# Stepwise replacements in a minibinder against GMP synthase

The target is the ATP-PPase domain of glutamine-hydrolyzing GMP synthase from Bacillus thuringiensis subsp. konkukian.

Target sequence: WNMENFIEVELEKIRETVGDKKVLCALSGGVDSSVVAVLIHKAIGDQLTCIFVDHGLLRKGEAEGVMKTFSEGFHMNVIKVDAKERFMNKLKGVEDPEQKRKIIGNEFIYVFDDEASKLEGMDFLAQGTLYTDIVESGTATAQTIKSHHNVGGLPEDMQFKLIEPLNTLFKDEVRVLGSELGIPDEIVWR

Starting minibinder sequence: MKRELNIKEIIELMKAQIKAYDAIQKLRLAGVKLNNAKAELSIEVPDGDKTETFTFTLFVSDETFDSFRDKFYRYWFGDDFMDGFDDWVDGQ

Predicted starting complex, target first:
Amino acid sequence: WNMENFIEVELEKIRETVGDKKVLCALSGGVDSSVVAVLIHKAIGDQLTCIFVDHGLLRKGEAEGVMKTFSEGFHMNVIKVDAKERFMNKLKGVEDPEQKRKIIGNEFIYVFDDEASKLEGMDFLAQGTLYTDIVESGTATAQTIKSHHNVGGLPEDMQFKLIEPLNTLFKDEVRVLGSELGIPDEIVWR
Amino acid sequence: MKRELNIKEIIELMKAQIKAYDAIQKLRLAGVKLNNAKAELSIEVPDGDKTETFTFTLFVSDETFDSFRDKFYRYWFGDDFMDGFDDWVDGQ
């Protein structure tokens, strides 16, 4: 086992799963989504489209850094959505942290929906699910794969077209992979 | 359920879940106490010339609601997404 062999295996799995279809990824500026996006791009190139929602809540310079790194540096297909006004208008005057989180999460989904609806032929959703995410959310046996029934209300037999290439990795392995893929340190170690 | 939902169908599901969580939160803000509330939702998804209906049930209480909603966002967009906002929300 080594990281280079992991990459080769995952690229082949991604290509086999996706075939000639297209993949959509929400690019957050964090390490997990960044590694997922670069890895999938290495596998399928222009079949991947990333949506980066600039909601205005990121640290100074991060939004510009995302576009410079992924669109310019990796030549990925990244759609930047300027949503600063949308988020600011809905968050104005809101003091309750849980209400803020609800507004942020809901508005992100609506922006994502608006942009995804403009795209043709999108089939799969990319996710940065880690092995640690699965273990933390599962039973004491730690054999539970992250499933939609764990999010309340979804039928257990409902299945989704997902690409989850990091779901066998711990966080420190994801960071090593990010460095190996050439992702800048300010993203990998943030 | 035998077929896998594609991204368009997944987004419709996300929006249906949002509506359920929003309706429950509206009741909580109006002072309604939830001990074992049940919300049943149906979405209709095109399948060729006909539609397929998915029905799902959400069980919530005042004690579990925020946790279930947080898990909903994290399931679809990952911990990166929510963790990035937590610093802003808490440390603003």

All structures and binding changes here are computational predictions, not measurements.

## Step 1: Q17Y/R74Q/V89E

Following Q17Y/R74Q/V89E, the complex is predicted to be about equally stable. Binder Gln17 only grazes target Val151, whereas Tyr17 lies against target Leu154 and hydrogen-bonds to the Gly153 backbone. Binder Glu89 trades valine's packing against target Pro97, Lys100 and Arg101 for a salt bridge to Lys100, and position 74 makes no lasting contact either way. Gains and losses may cancel, and the starting design remains the parent sequence.

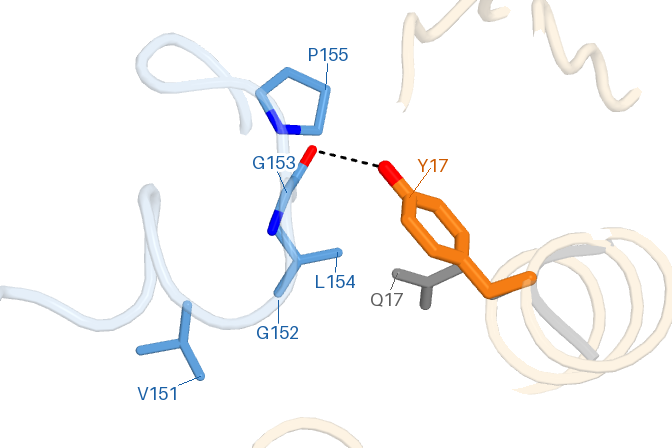
Q17Y, with the old side chain in gray, the new one in orange and target Val151 to Pro155 in blue. Dashes in these pictures mark polar contacts in a single prediction; the discussion ignores those that don't recur across predictions.

## Step 2: E4T/L5Q/W76Y

Following E4T/L5Q/W76Y, the modelled complex probably shows impaired binding. Binder Leu5 rests on target Met158 and Phe160 and pairs its backbone with Gln159 and Lys161. Gln5 keeps none of this, while binder Thr4 turns toward target Gly121 and binder Tyr76 leaves target Gln127 and Phe160 for Leu154. Losing the loop's anchor is a plausible cost, and the set is dropped.

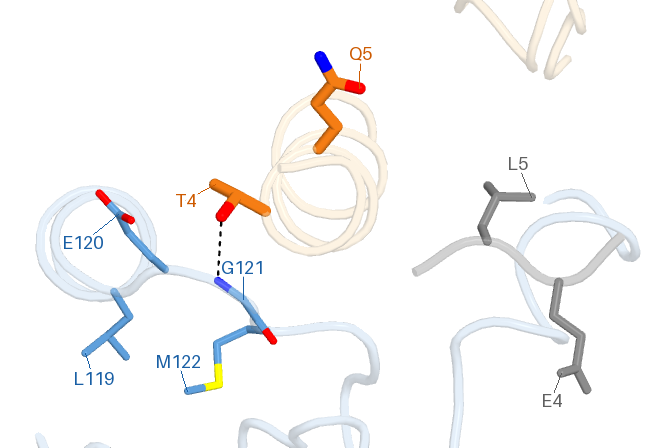
E4T/L5Q near target Leu119 to Met122, with the old binder overlaid on the new pose.

## Step 3: Q17Y

Predicted binding after Q17Y alone is reduced, tentatively. Compared with glutamine, the ring covers more of the target, touching Val151, Gly152 and Leu154 and hydrogen-bonding to the Gly152 backbone. Elsewhere, binder Phe72 leaves target Ile109 and binder Asp87 loses its salt bridge to target Arg59, which may outweigh the local gain. Gln17 stays.

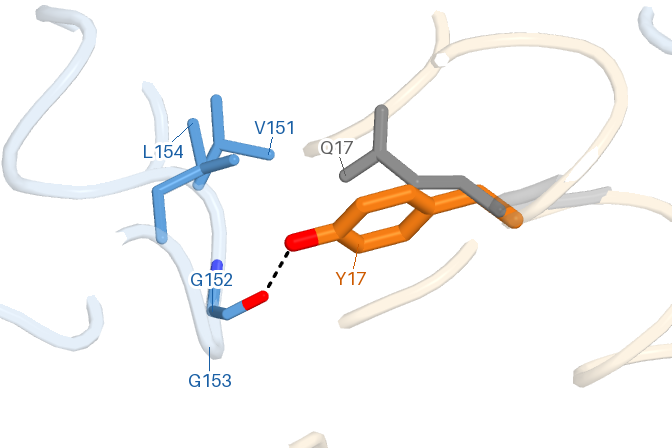
Q17Y beside target Val151, Gly152, Gly153 and Leu154.

## Step 4: I7V/F77I

In the presence of I7V/F77I, computed binding is enhanced. In the binder's first helix, Val7 keeps isoleucine's contacts with target Leu24, Met122, Asp123 and Leu125 and adds Phe124. In its second helix, Ile77 holds target Phe108 and Ile109, giving up Ala26 and Phe112 for Gly105. Smaller hydrophobic side chains may settle more easily here, though neither replacement can be credited alone. Both enter the parent sequence.

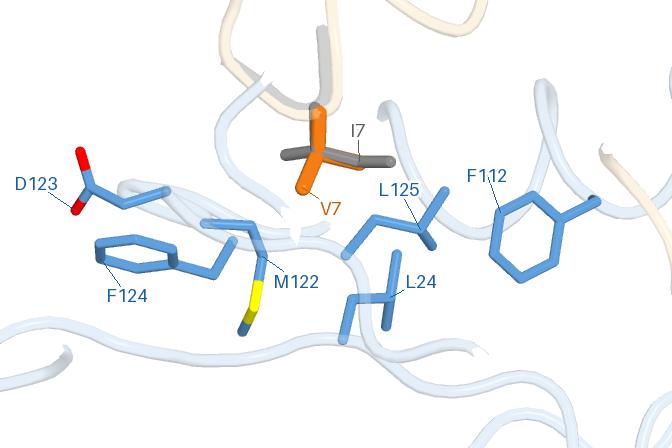
I7V among target Leu24, Phe112 and Met122 to Leu125.

## Step 5: L5W/W76F/F85D

For L5W/W76F/F85D, the predicted verdict is a large loss. Binder Trp5 keeps leucine's contacts, but binder Phe76 moves from target Phe160 toward Phe108 and Ile109, and the whole pose shifts. In the binder's third helix, Asp85 abandons phenylalanine's contacts with target Lys100, Arg101 and Ile104. A short, charged side chain likely suits that packing role poorly, although it may not be the only cause. The parent sequence stands.

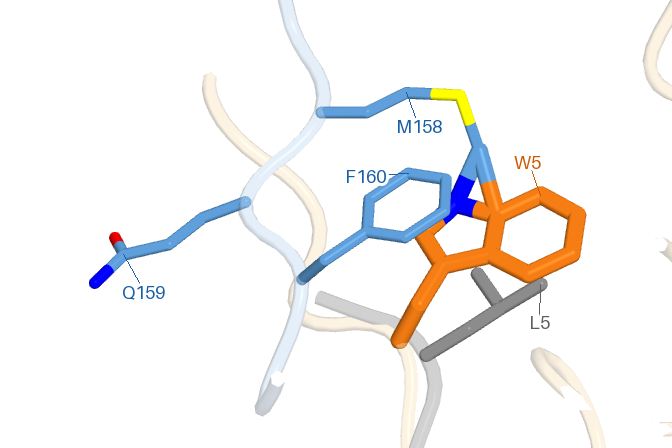
L5W beside target Met158, Gln159 and Phe160.

## Step 6: F68V/R69I/Y73F

Following F68V/R69I/Y73F, the modelled complex is about as stable as before. Binder Ile69 loses arginine's salt bridge and hydrogen bond to target Glu98 but still touches Lys102. Binder Phe73 sheds tyrosine's hydrogen bonds to target Lys102 and Asn106 while reaching Ile109, and position 68 stays out of steady contact. These polar bonds seem dispensable or offset by packing. Nothing is carried forward.

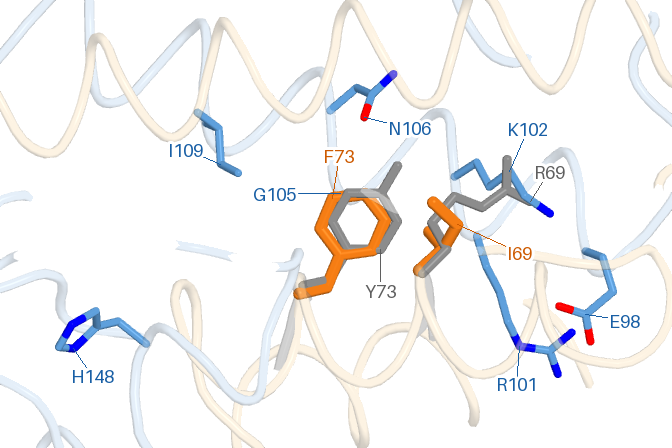
R69I/Y73F with target residues including Glu98, Lys102, Asn106 and Ile109.

## Step 7: F85V

Following F85V, the complex shows slightly improved predicted binding. Binder Val85 keeps target Arg101 and Ile104 but no longer reaches Lys100, while binder Val89 gains contact with Arg101. A compact hydrophobic residue may let the third helix sit more comfortably. F85V joins the parent sequence.

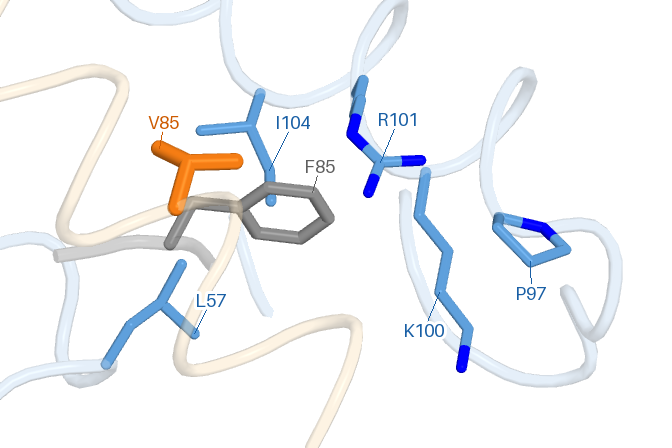
F85V near target Leu57, Pro97, Lys100, Arg101 and Ile104.

## Step 8: D66Y

Computed binding after D66Y is essentially unchanged. Binder Asp66 places a negative charge beside target Glu98, and tyrosine removes that charge while preserving the contact. Any relief may be offset elsewhere, since binder Trp76 and Asp80 lose hydrogen bonds to target Gln127 and Asp32, respectively. The parent sequence stays as it is.

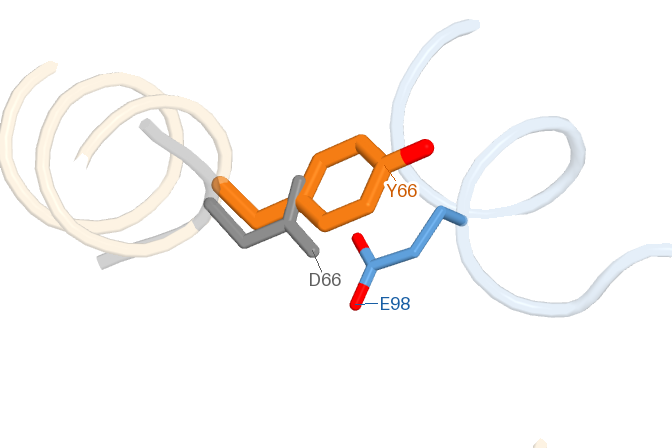
D66Y next to target Glu98.

## Step 9: D22Q/D66K/I77W

In the presence of D22Q/D66K/I77W, predicted binding is greatly diminished. Binder Gln22 loses aspartate's hydrogen bond to target Asn106, and binder Lys66 leaves target Glu98 despite their opposite charges. Binder Trp77 reaches target Ala26 and Phe112, as the original phenylalanine does. Its bulk may disturb the helix, but the three effects cannot be separated. All are discarded.

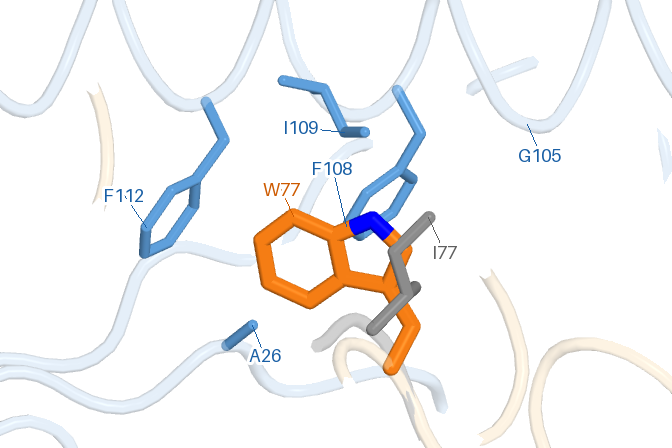
I77W among target Ala26, Gly105, Phe108, Ile109 and Phe112.

## Step 10: F54Y

For F54Y, the computed verdict is neutral. On the binder's second strand, either ring leans on target Met158, and the added hydroxyl finds no hydrogen-bond partner on the target. Phe54 is retained.

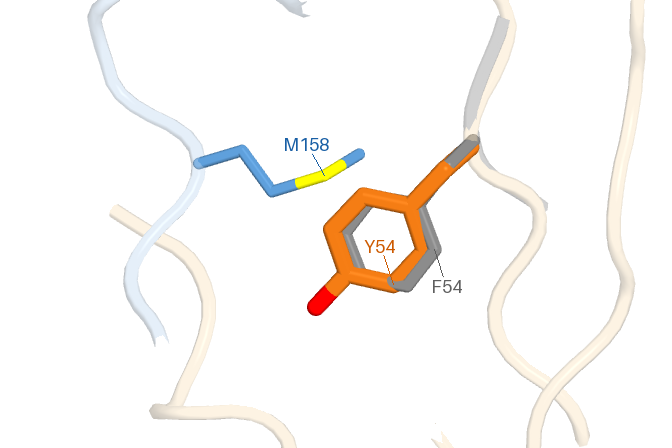
F54Y next to target Met158.

## Step 11: L5Y/F81Y/V89L

Following L5Y/F81Y/V89L, the complex is expected to be about equally stable. Binder Tyr5 preserves the loop's packing and backbone pairing, and binder Tyr81 adds a hydrogen bond to the backbone of target Ile104. Binder Leu89 keeps target Lys100 but loses Pro97 and Arg101, perhaps cancelling that addition. The set is not adopted.

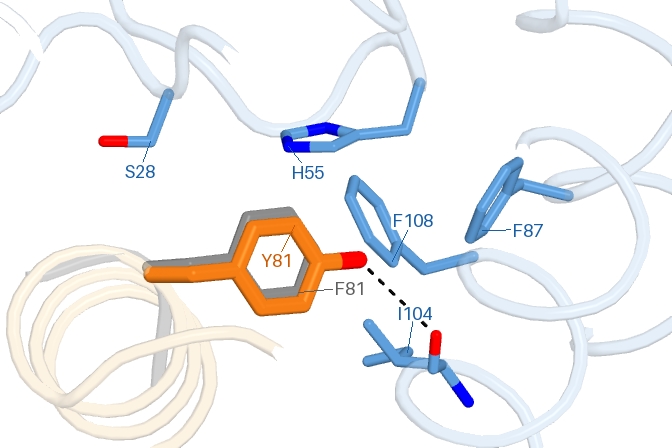
F81Y among target Ser28, His55, Phe87, Ile104 and Phe108.

## Step 12: K15H

Following K15H, the modelled complex shows roughly unchanged binding. Binder His15 still lies against target Tyr110 and exchanges lysine's salt bridge to Asp113 for a hydrogen bond. Either polar interaction seems adequate, and the parent sequence keeps Lys15.

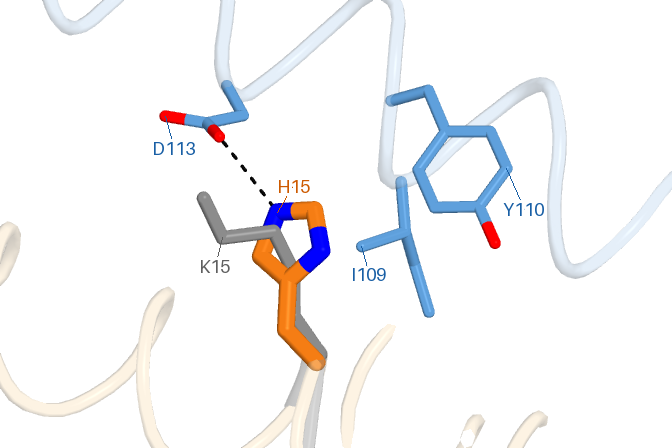
K15H beside target Ile109, Tyr110 and Asp113.

## Step 13: I11F/D80N/V85M

Predicted binding after I11F/D80N/V85M is reduced. Binder Phe11 adds contacts with target Leu24 and Ala116, but binder Val7 loses Leu24. Binder Met85 swaps target Arg101 for Leu57. Binder Asn80 loses aspartate's hydrogen bonds to target Ser28 and Ser33, although it gains one to the Val31 backbone. Hydroxyls and backbone amides can cradle a carboxylate, so aspartate may suit this site despite nearby target Asp32. No single cause is isolated, and the set is dropped.

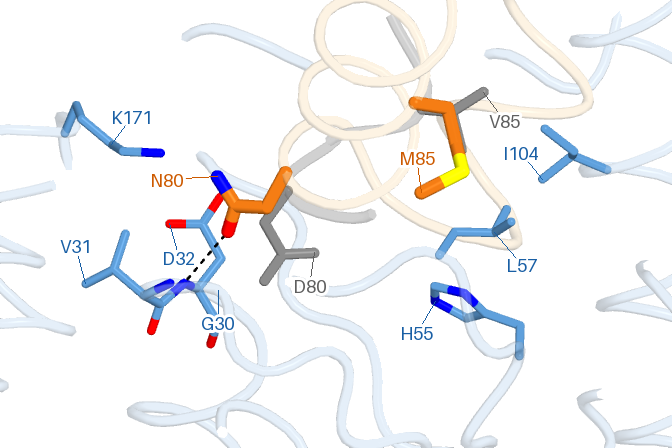
D80N/V85M with target residues including Gly30 to Asp32, Leu57 and Ile104.

## Step 14: E4Y/L5F/I77L

In the presence of E4Y/L5F/I77L, modelled binding appears unaffected. Binder Tyr4 keeps target Gln159 and Lys161 while losing Phe160, and binder Phe5 maintains leucine's contacts. Binder Leu77 meets the same target residues as isoleucine, suggesting that size matters more than branching here. The parent sequence is retained.

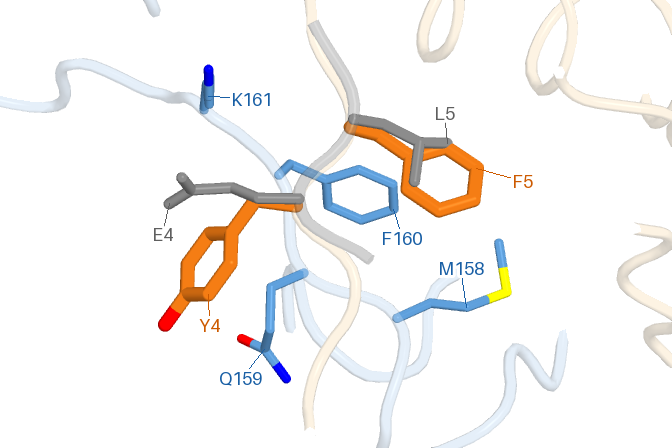
E4Y/L5F alongside target Met158 to Lys161.

## Step 15: L41F/D66Y/D70N

For L41F/D66Y/D70N, the predicted verdict is a slight gain. Binder Tyr66 again removes a negative charge beside target Glu98, and binder Asn70 hydrogen-bonds to that glutamate, whereas Asp70 has no lasting contact. Because D66Y alone is neutral, the gain seems to need at least one companion. The new hydrogen bond is a plausible source; binder position 41 stays off the target, so contacts cannot explain any contribution from it. All three are carried forward.

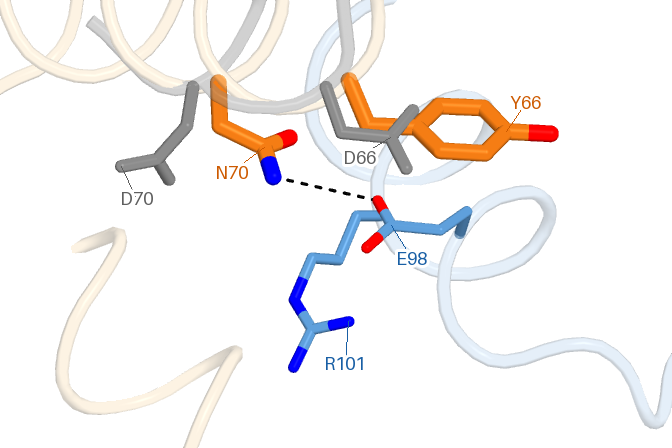
D66Y/D70N near target Glu98 and Arg101.

## The design with I7V/L41F/D66Y/D70N/F77I/F85V

The best design combines steps 4, 7 and 15. It has a confidently modelled interface and is predicted to bind far better than the start.

Final sequence: MKRELNVKEIIELMKAQIKAYDAIQKLRLAGVKLNNAKAEFSIEVPDGDKTETFTFTLFVSDETFYSFRNKFYRYWIGDDFMDGVDDWVDGQ

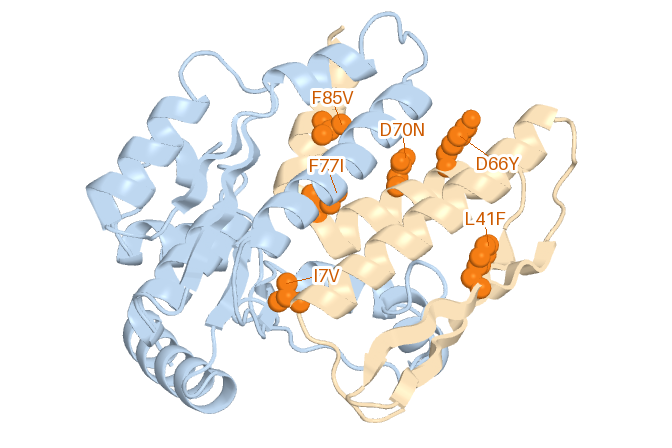
The whole final complex, with the target in pale blue, the binder in pale orange and the replaced side chains as orange spheres.

## What this target wants from a binder

The predictions favor a hydrophobic interface with modestly sized side chains at three binder positions: valine at 7 against target Leu24 and Leu125, isoleucine or leucine at 77 against target Phe108 and Ile109, and valine at 85 against target Ile104. Binder aromatics Tyr73, Trp76, Phe81 and Trp88 supply further packing. Binder position 5 accepts leucine, phenylalanine or tyrosine, each preserving the backbone pairing with target Gln159 and Lys161.

Among polar contacts, the predictions lean toward keeping binder Asp80 by target Ser33 and placing uncharged residues at binder 66 and 70, with a hydrogen-bond donor facing target Glu98. Lysine or histidine serves at binder 15.

They disfavor sets containing tryptophan at binder 77, aspartate at 85, glutamine at 5, asparagine at 80 or a replacement of Trp76, though none of these is tested alone. Tyrosine at 17 by itself is probably unfavorable too, so extra local contacts are no guarantee of better predicted binding.